# Swapping side chains in a minibinder against a Wbl-type domain protein

The target is a 4Fe-4S Wbl-type domain-containing protein from Sphingomonadaceae.

Target sequence: MNENDRRFLQGWGDELSPTLDENYELVTGMARVPVCVACPMAQWYKLEHPPSKPSEEPRQATLECFCTAYRGVMYDGRRVVTACDARLDALKSESGDLE

Starting binder: QSASALIRNPFYLKGRPPVKVTISASMSDEETDRALRRFLRRLGIPSERSPRAREIFEMARAVKRRLRASGASNWTFDFFPDAQ

Structure prediction before any mutation:
């Protein structure tokens, strides 16, 4: 996670969804943090990845995001959205006090 | 219309206890619908025909198709009851 992403995430600190807050280490472990972590249109969800064999260690859970504005998964651990006009519009209409 | 009809991001409802729903990639569409109907009742959504309920079904089906393609077994959302 680069310094700009860290500052962005810290600016939203206690305003993250419970899924993100409960799994904050998965958020800070991202190579790049999507702006969707602080978006009223984003529905974040946790994926469980059971091991191939019952005796193996559980795989680390992952986070993904469904966007209700674009009506699709906008984050799946690969491409990262770093700017989004729909997010800015949603923030202005919902509360608009901070970026 | 977008914000009023869509699933609300939980950080606008901070301080309210969420209702968690877990959906398995192996569930049929029928099994998924039954599970979602139970969670709609826990969310306090009285009608499956409401805009919010329809958005939850749309999202769940889209994500379920994604999970089947990815090989993941489960996904868990946090949903919040409607504001009073």
């Amino acid at each position: 996670m680069n310094e700009n992403d860290r500052r962005f995430l810290q600016g939203w600190g206690d305003e993250l969804s419970p899924t993100l807050d409960e799994n904050y280490e998965l958020v800070t472990g991202m190579a790049r943090v999507p702006v969707c972590v602080a978006c009223p249109m984003a529905q974040w969800y946790k994926l469980e990845h059971p091991p191939s064999k019952p005796s193996e260690e559980p795989r680390q859970a992952t986070l993904e995001c469904f966007c209700t504005a674009y009506r699709g998964v906008m984050y799946d651990g690969r491409r990262v959205v770093t700017a989004c006009d729909a997010r800015l519009d949603a923030l202005k209409s919902e509360s608009g006090d901070l970026e | 219309q977008s914000a009023s009809a869509l699933i609300r991001n939980p950080f606008y409802l901070k301080g309210r206890p969420p209702v968690k729903v877990t959906i398995s990639a192996s569930m049929s569409d029928e099994e998924t619908d039954r599970a979602l109907r139970r969670f709609l009742r826990r969310l306090g959504i009285p009608s499956e025909r409401s805009p919010r309920a329809r958005e939850i079904f749309e999202m769940a089906r889209a994500v379920k198709r994604r999970l089947r393609a990815s090989g993941a077994s489960n996904w868990t959302f946090d949903f919040f009851p409607d504001a009073q």

Every structure and effect here is a computer prediction, and nothing is measured in the lab.

## Mutant 1

Binder Ser73, in the second strand, hydrogen-bonds to the backbone of target Glu48 and rests against target Pro50. What does Ser73→Val do?

Prediction: The modelled interaction is essentially unchanged, so the starting design remains the running best. Valine keeps the backbone pairing and packs against both target residues, suggesting that the serine hydroxyl is dispensable.

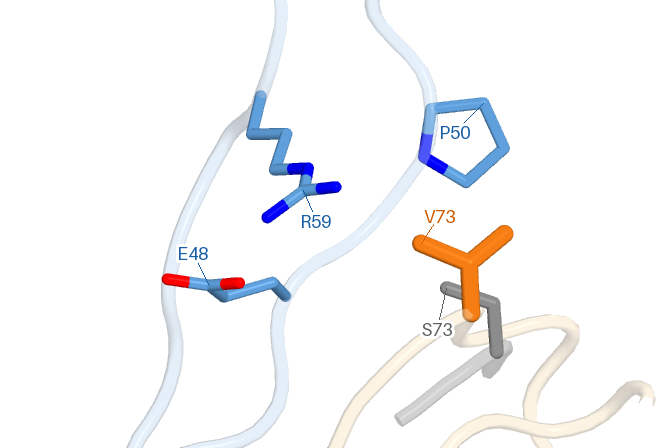
Ser73→Val, with the old side chain gray, the new one orange, and target Glu48, Pro50 and Arg59 blue. Throughout, dashed lines are the polar contacts of just the one model drawn; the discussion ignores those that don't recur across predictions.

## Mutant 2

Binder Lys14, in a loop, grazes target Asp14 and Glu15. How does Lys14→Phe fare?

Prediction: Predicted affinity falls, and the binder has no reliable placement. A positive charge may suit this acidic patch better than a nonpolar ring, even with little direct contact.

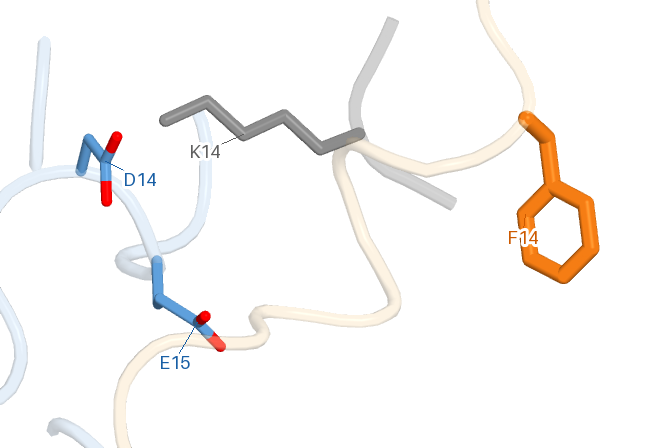
Lys14→Phe laid onto the earlier pose, beside target Asp14 and Glu15.

## Mutant 3

Arg66, on the binder's second helix, forms salt bridges with target Glu64 and Asp76, lies against target Val73 and sits near target Arg78. What follows from Arg66→Ala?

Prediction: The predicted effect is strongly negative, with no dependable pose. Alanine has neither reach nor charge, so losing the salt bridges probably outweighs any relief from repulsion by target Arg78.

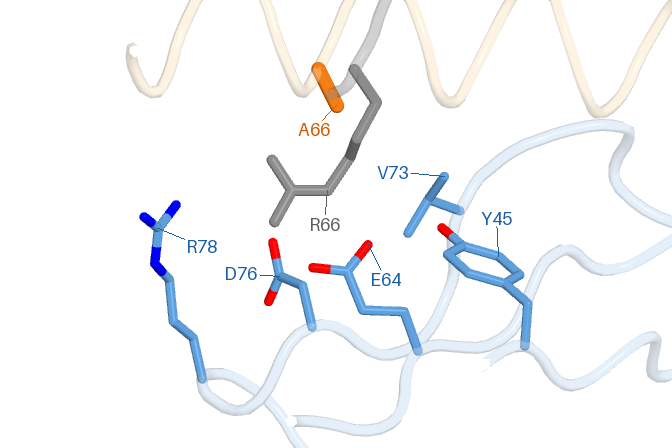
Arg66→Ala with target Tyr45, Glu64, Val73, Asp76 and Arg78.

## Mutant 4

Binder Lys14 skims target Asp14 and Glu15, while Phe77, in the binder's second strand, packs against target Gln43 and Tyr45. What about Lys14→Arg + Phe77→Pro?

Prediction: The modelled interaction gets weaker and its geometry is uncertain. Proline lacks a backbone NH and tends to disrupt strands, which makes it a plausible cause, though the swaps are not separated.

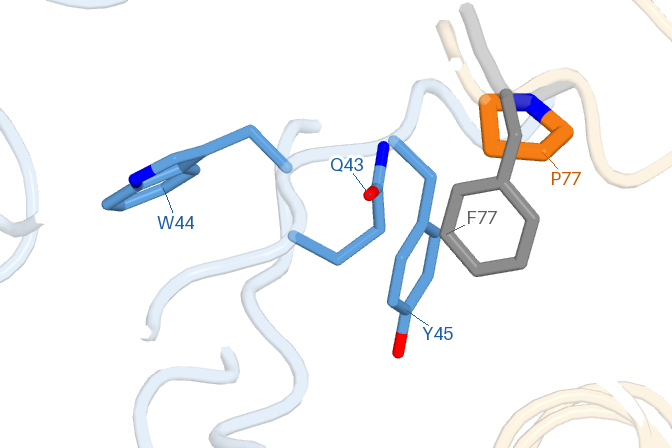
Phe77→Pro with target Gln43, Trp44 and Tyr45.

## Mutant 5

Met59, on the binder's second helix, lies against target Gln43 and Phe66. What is the effect of Met59→Lys?

Prediction: Predicted affinity falls sharply, and no convincing complex emerges. Lysine is similarly long and flexible, but its charge is probably costly to bury here.

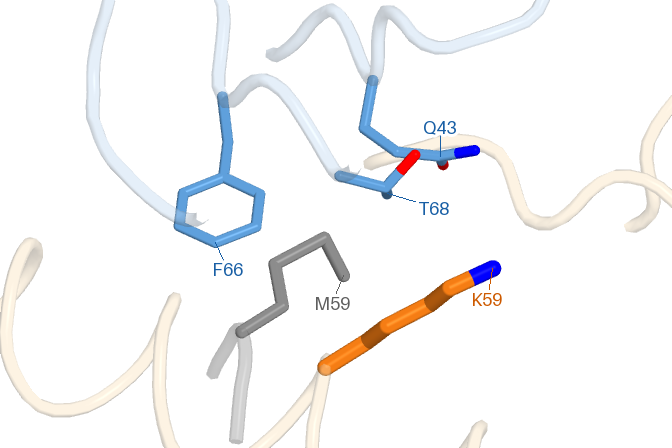
Met59→Lys with target Gln43, Phe66 and Thr68.

## Mutant 6

At the same contact with target Gln43 and Phe66, how does the uncharged binder swap Met59→Gln behave?

Prediction: The modelled interaction gets much weaker, again without a trustworthy pose. Charge alone cannot explain both results, so this spot appears to favor a nonpolar side chain.

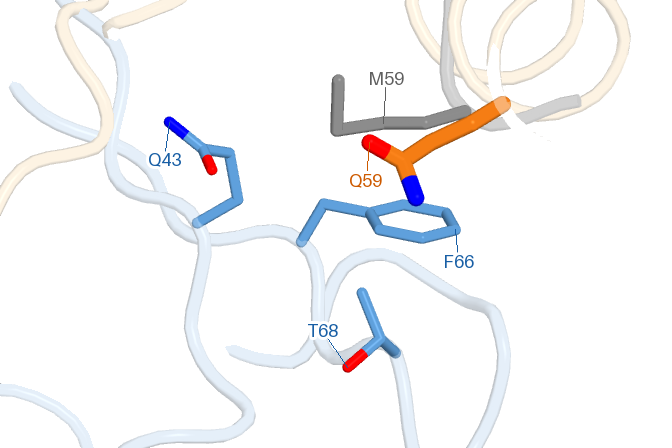
Met59→Gln laid onto the earlier pose, with target Gln43, Phe66 and Thr68.

## Mutant 7

Glu58, on the binder's second helix, makes a salt bridge with target Arg71, and binder Phe77 meets target Gln43 and Tyr45. What does Glu58→Asp + Phe77→His bring?

Prediction: Predicted affinity holds about level, and the swaps are not kept. Aspartate preserves the bridge. Histidine packs along target Gln43, Trp44 and Tyr45, hydrogen-bonding to Gln43 and the Trp44 backbone. The binder shifts and its Arg8 loses a salt bridge with target Glu94, so gains and losses may cancel.

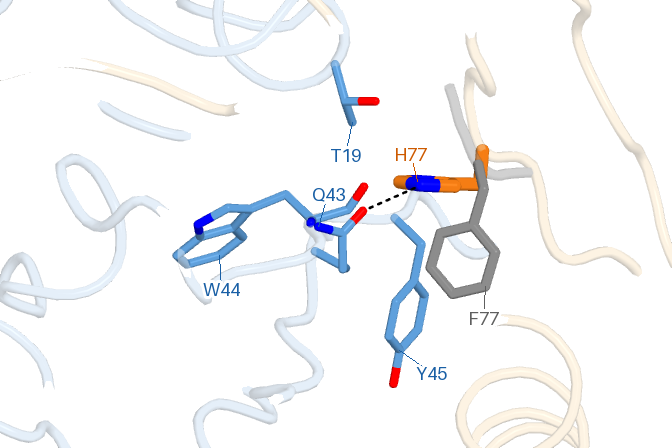
Phe77→His with target Thr19, Gln43, Trp44 and Tyr45.

## Mutant 8

Binder Arg66 pairs with target Glu64 and Asp76 and also leans on target Val73. What happens with Arg66→Leu?

Prediction: A large negative effect is predicted, and the binder cannot be placed with confidence. Leucine offers more nonpolar bulk than alanine, but that apparently cannot replace a long, positive side chain.

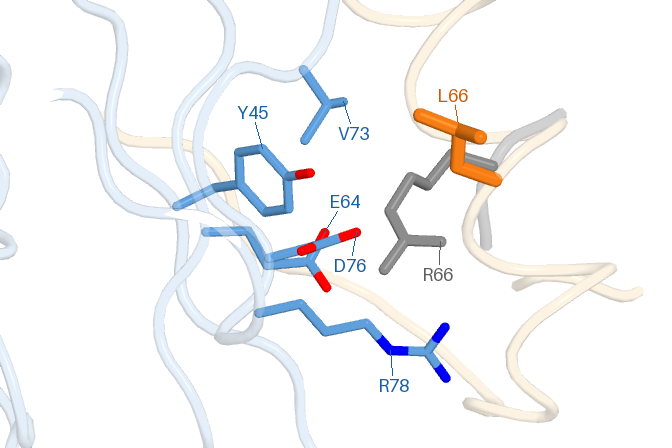
Arg66→Leu with target Tyr45, Glu64, Val73, Asp76 and Arg78.

## Mutant 9

Binder Ile7, in a loop, brushes target Gln43 and Thr68, and Phe79, in the binder's second strand, presses on the same Gln43. How does Ile7→Leu + Phe79→Ala fare?

Prediction: Predicted affinity rises greatly, making this the running best. Leu7 has no lasting target contact, and Ala79 only grazes target Pro18. The binder repositions, giving up its loop bonds from Arg8 to target Glu94 and from Asn9 to target Pro40. On its second helix, Glu55 gains a backbone hydrogen bond with target Gln43 and packing against target Thr68, while binder Glu58 reaches target Phe66. Removing the bulky ring may let the helix settle around target Gln43, but neither swap can be credited alone.

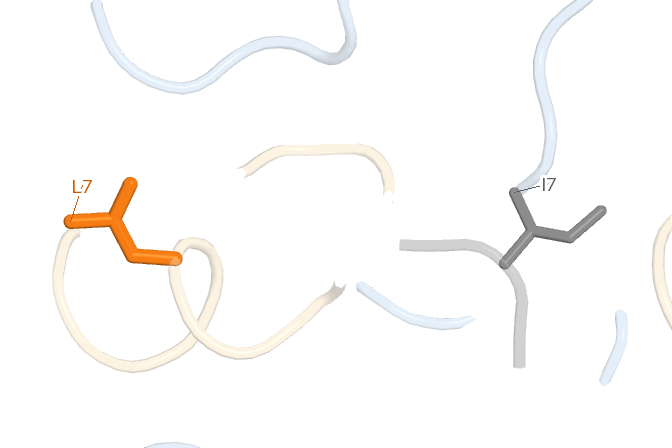
Ile7→Leu, with the old binder laid onto the new pose and no target residue near enough to draw.

## Mutant 10

In the running best, loop residue Ala72 touches target Leu47, and strand residue Thr76 packs against target Lys46 and pairs with its backbone. What does Ala72→Glu + Thr76→Leu do?

Prediction: The modelled interaction gets far weaker. The glutamate trades target Leu47 for a salt bridge with target Arg59, and the leucine keeps only the backbone bond. As the pose shifts, binder Ser73 loses its backbone pairing with target Glu48. The new bridge seems a poor exchange for a well-seated strand.

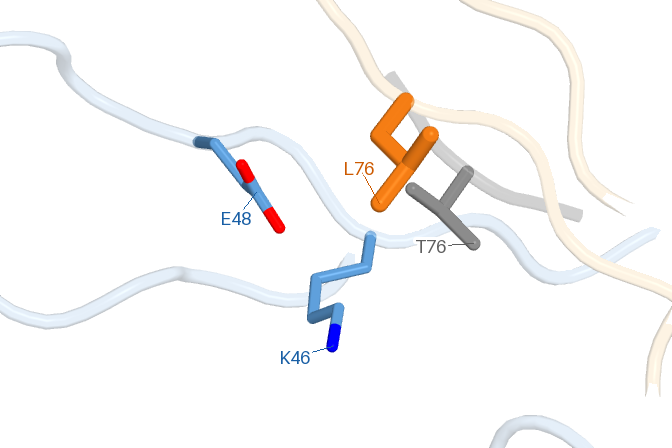
Thr76→Leu with target Lys46 and Glu48.

## Mutant 11

On the binder's second helix, Ile56 just reaches target Gln43, while Glu58 packs against target Phe66 and Arg71 and forms a salt bridge with the latter. What follows from Ile56→His + Glu58→Phe?

Prediction: Predicted affinity falls steeply. The histidine finds no stable target partner, and the phenylalanine keeps the packing without the bridge. In the altered pose, binder Glu55 pairs with target Arg71 and gives up its bond to target Gln43 and its contact with target Thr68. Either the lost charge or disturbed packing within the binder could be responsible.

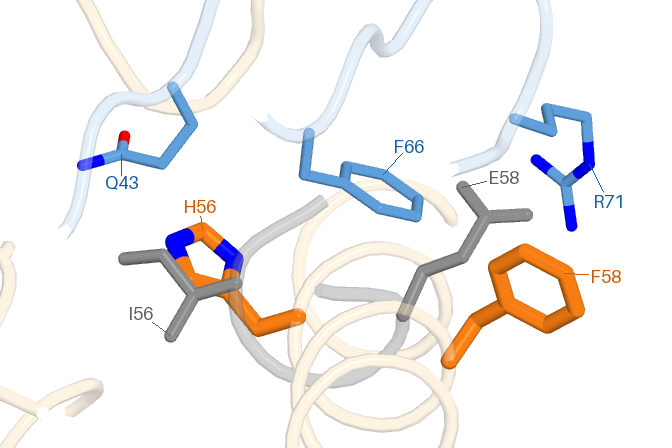
Ile56→His + Glu58→Phe with target Gln43, Phe66 and Arg71.

## Mutant 12

Binder Arg66 now bridges to target Glu64 and touches target Val73, while binder Phe77 lies on target Gln43 and Trp44. What about Arg66→Lys + Phe77→Val?

Prediction: The predicted effect is negative. Lysine forms salt bridges with target Glu64 and Asp76 but leaves Val73, and valine makes only glancing contact with target Thr19 and Trp44. With the charge preserved, reduced packing at either position is the likelier cause.

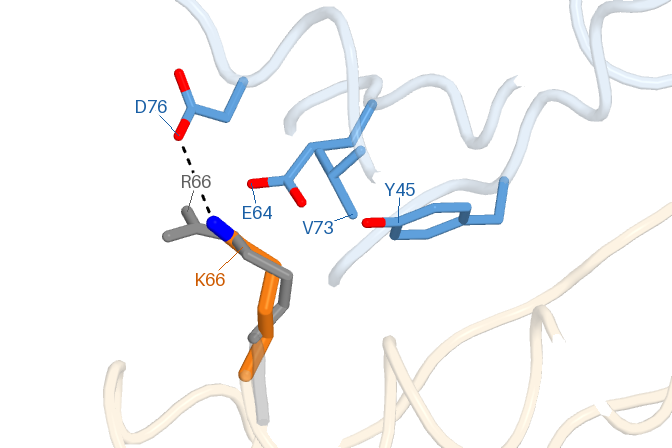
Arg66→Lys with target Tyr45, Glu64, Val73 and Asp76.

## Mutant 13

Binder Met59 now nestles among target Gln43, Tyr45 and Phe66. What is the effect of Met59→Ser?

Prediction: There is a large fall in predicted affinity. Serine hydrogen-bonds to target Gln43 and still touches Phe66, but no longer packs against Tyr45. Binder Glu55 also loses its bond to target Gln43. A small polar group probably leaves this aromatic patch underfilled.

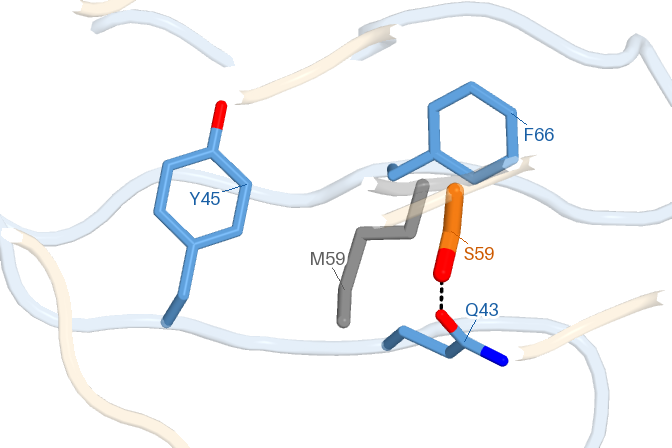
Met59→Ser with target Gln43, Tyr45 and Phe66.

## Mutant 14

The ring of binder Phe77 rests on target Gln43 and Trp44. How does Phe77→Trp behave?

Prediction: The modelled interaction gets weaker. Tryptophan stays against target Gln43 but exchanges packing on Trp44 for a hydrogen bond to its backbone. Binder Glu55 loses its bond to target Gln43, and binder Thr76 and Asp78 lose packing against target Lys46 and Thr19, respectively. The larger ring may be unseating its neighbors.

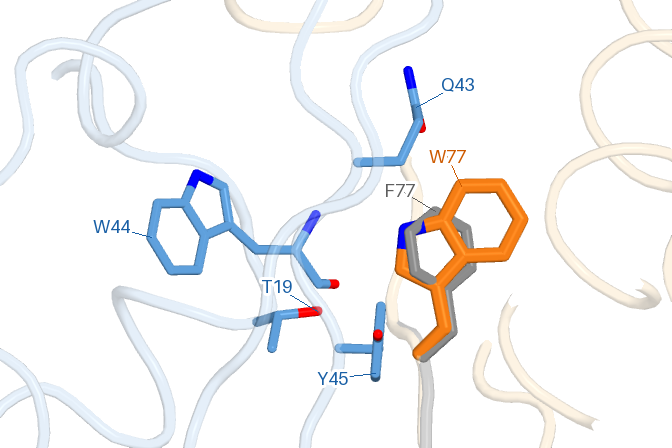
Phe77→Trp with target Thr19, Gln43, Trp44 and Tyr45.

## Mutant 15

Binder Ala5, in a loop, lightly touches target Glu94, and binder Met59 contacts target Gln43, Tyr45 and Phe66. What does Ala5→Glu + Met59→Tyr bring?

Prediction: The pair has a strongly negative predicted effect. The glutamate makes no consistent target contact. Tyrosine keeps methionine's partners, but the pose moves, breaking binder Glu55's bond to target Gln43 and parting binder Phe77 from target Trp44. A rigid ring may fit poorly, or the new acid may repel target Glu94.

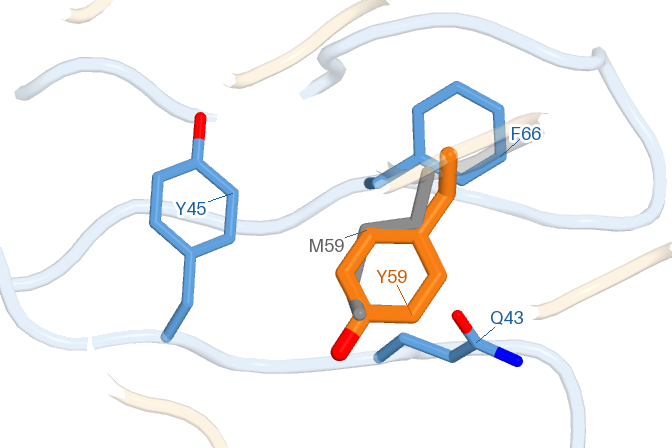
Met59→Tyr with target Gln43, Tyr45 and Phe66.

## Mutant 16

In the binder's second strand, Asp78 packs against target Pro18 and Thr19, with a backbone hydrogen bond to the latter, and Ala79 skims target Pro18. What happens with Asp78→Ser + Ala79→Ile?

Prediction: Predicted affinity falls. The serine hardly reaches target Thr19, the isoleucine holds no target contact, and in the shifted pose binder Glu55 loses its bond to target Gln43. Looser contact at position 78 and added bulk at 79 are both plausible causes.

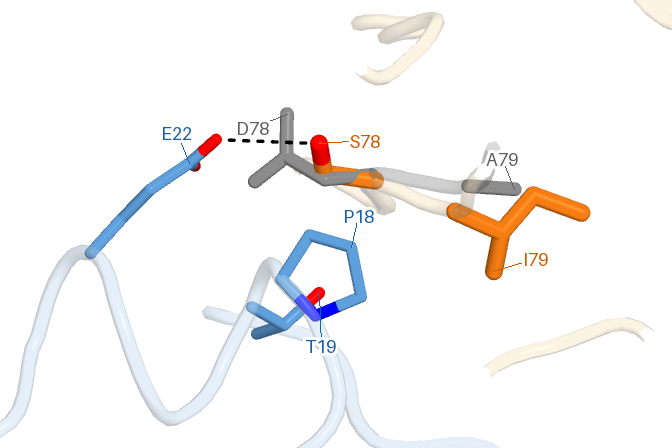
Asp78→Ser + Ala79→Ile with target Pro18, Thr19 and Glu22.

## Mutant 17

Binder Phe77 sits against target Gln43 and Trp44. What does Phe77→Tyr do?

Prediction: The modelled interaction gets stronger, and this mutant becomes the running best. Tyrosine retains the same packing. Elsewhere, binder Lys20 gains a salt bridge with target Glu22 and binder Arg66 packs against target Glu64, although binder Asp78 nears the like-charged target Glu22. A single ring seems to fit here, but the hydroxyl shows no hydrogen bond to the target, so the contacts do not fully explain the gain.

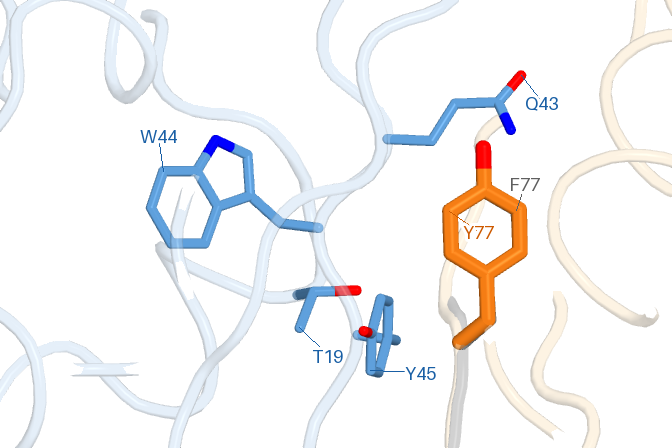
Phe77→Tyr with target Thr19, Gln43, Trp44 and Tyr45.

## Mutant 18

In the binder's loops, Lys14 now hydrogen-bonds to the backbone of target Asp14, and Phe80 lies on target Pro18. How does Lys14→Arg + Phe80→Trp fare?

Prediction: The predicted effect is roughly neutral, and the running best stands. Tryptophan keeps the proline contact, while arginine has no persistent target partner. The bridge from binder Lys20 to target Glu22 also disappears, so these polar contacts may matter little, or the larger ring may compensate.

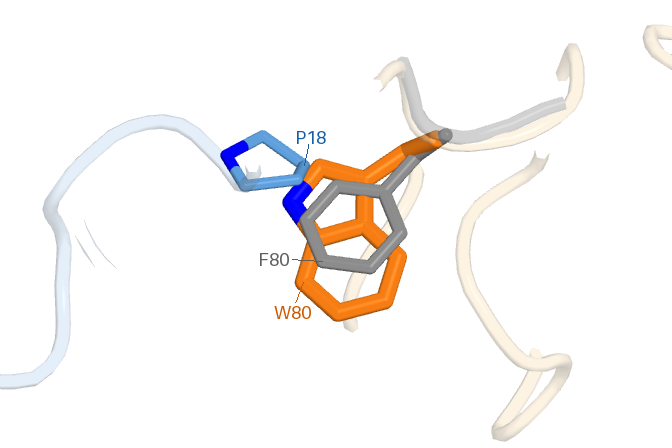
Phe80→Trp with target Pro18.

## The best design and what the target favors

Mutant 17 is the best overall. It carries Ile7→Leu + Phe77→Tyr + Phe79→Ala, and its predicted affinity is far above that of the starting binder.

Final sequence: QSASALLRNPFYLKGRPPVKVTISASMSDEETDRALRRFLRRLGIPSERSPRAREIFEMARAVKRRLRASGASNWTYDAFPDAQ

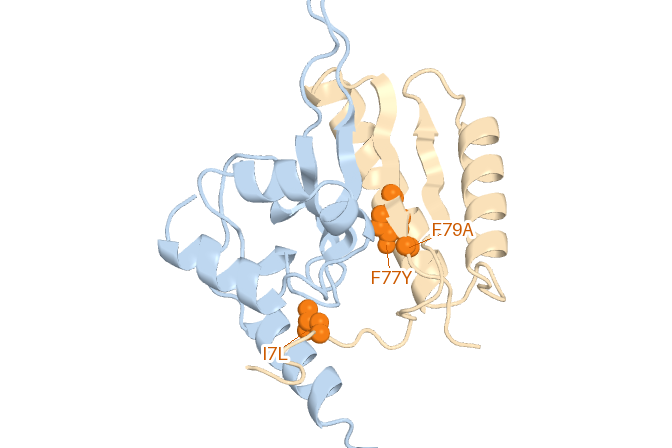
The final complex, with the target pale blue, the binder pale orange and the side chains that differ from the start as orange spheres.

The predictions favor a binder that meets this target with a helix and a strand. On the helix, they favor flexible, nonpolar methionine at position 59 against target Gln43, Tyr45 and Phe66, and long, positive arginine at 66 beside target Glu64. An acid at binder position 58 pairs with target Arg71. Binder Glu55's backbone hydrogen bond with target Gln43 accompanies the best designs and may mark a well-seated helix.

Along the strand, the favored designs pair the backbone of binder positions 73, 74 and 76 with target Glu48 and Lys46, and keep binder Asp78 against target Pro18 and Thr19. Binder position 77 does best with a single aromatic ring, particularly tyrosine. A small residue at 79 also appears favorable, though alanine is only seen together with leucine at 7.

The predictions argue against polar or charged residues at binder position 59, uncharged ones at 66, tryptophan at 77 and phenylalanine at 14. Paired swaps cast less certain doubt on tyrosine at 59 and on proline or valine at 77. In these models, a new hydrogen bond or salt bridge brings no gain when it costs existing packing or backbone pairing.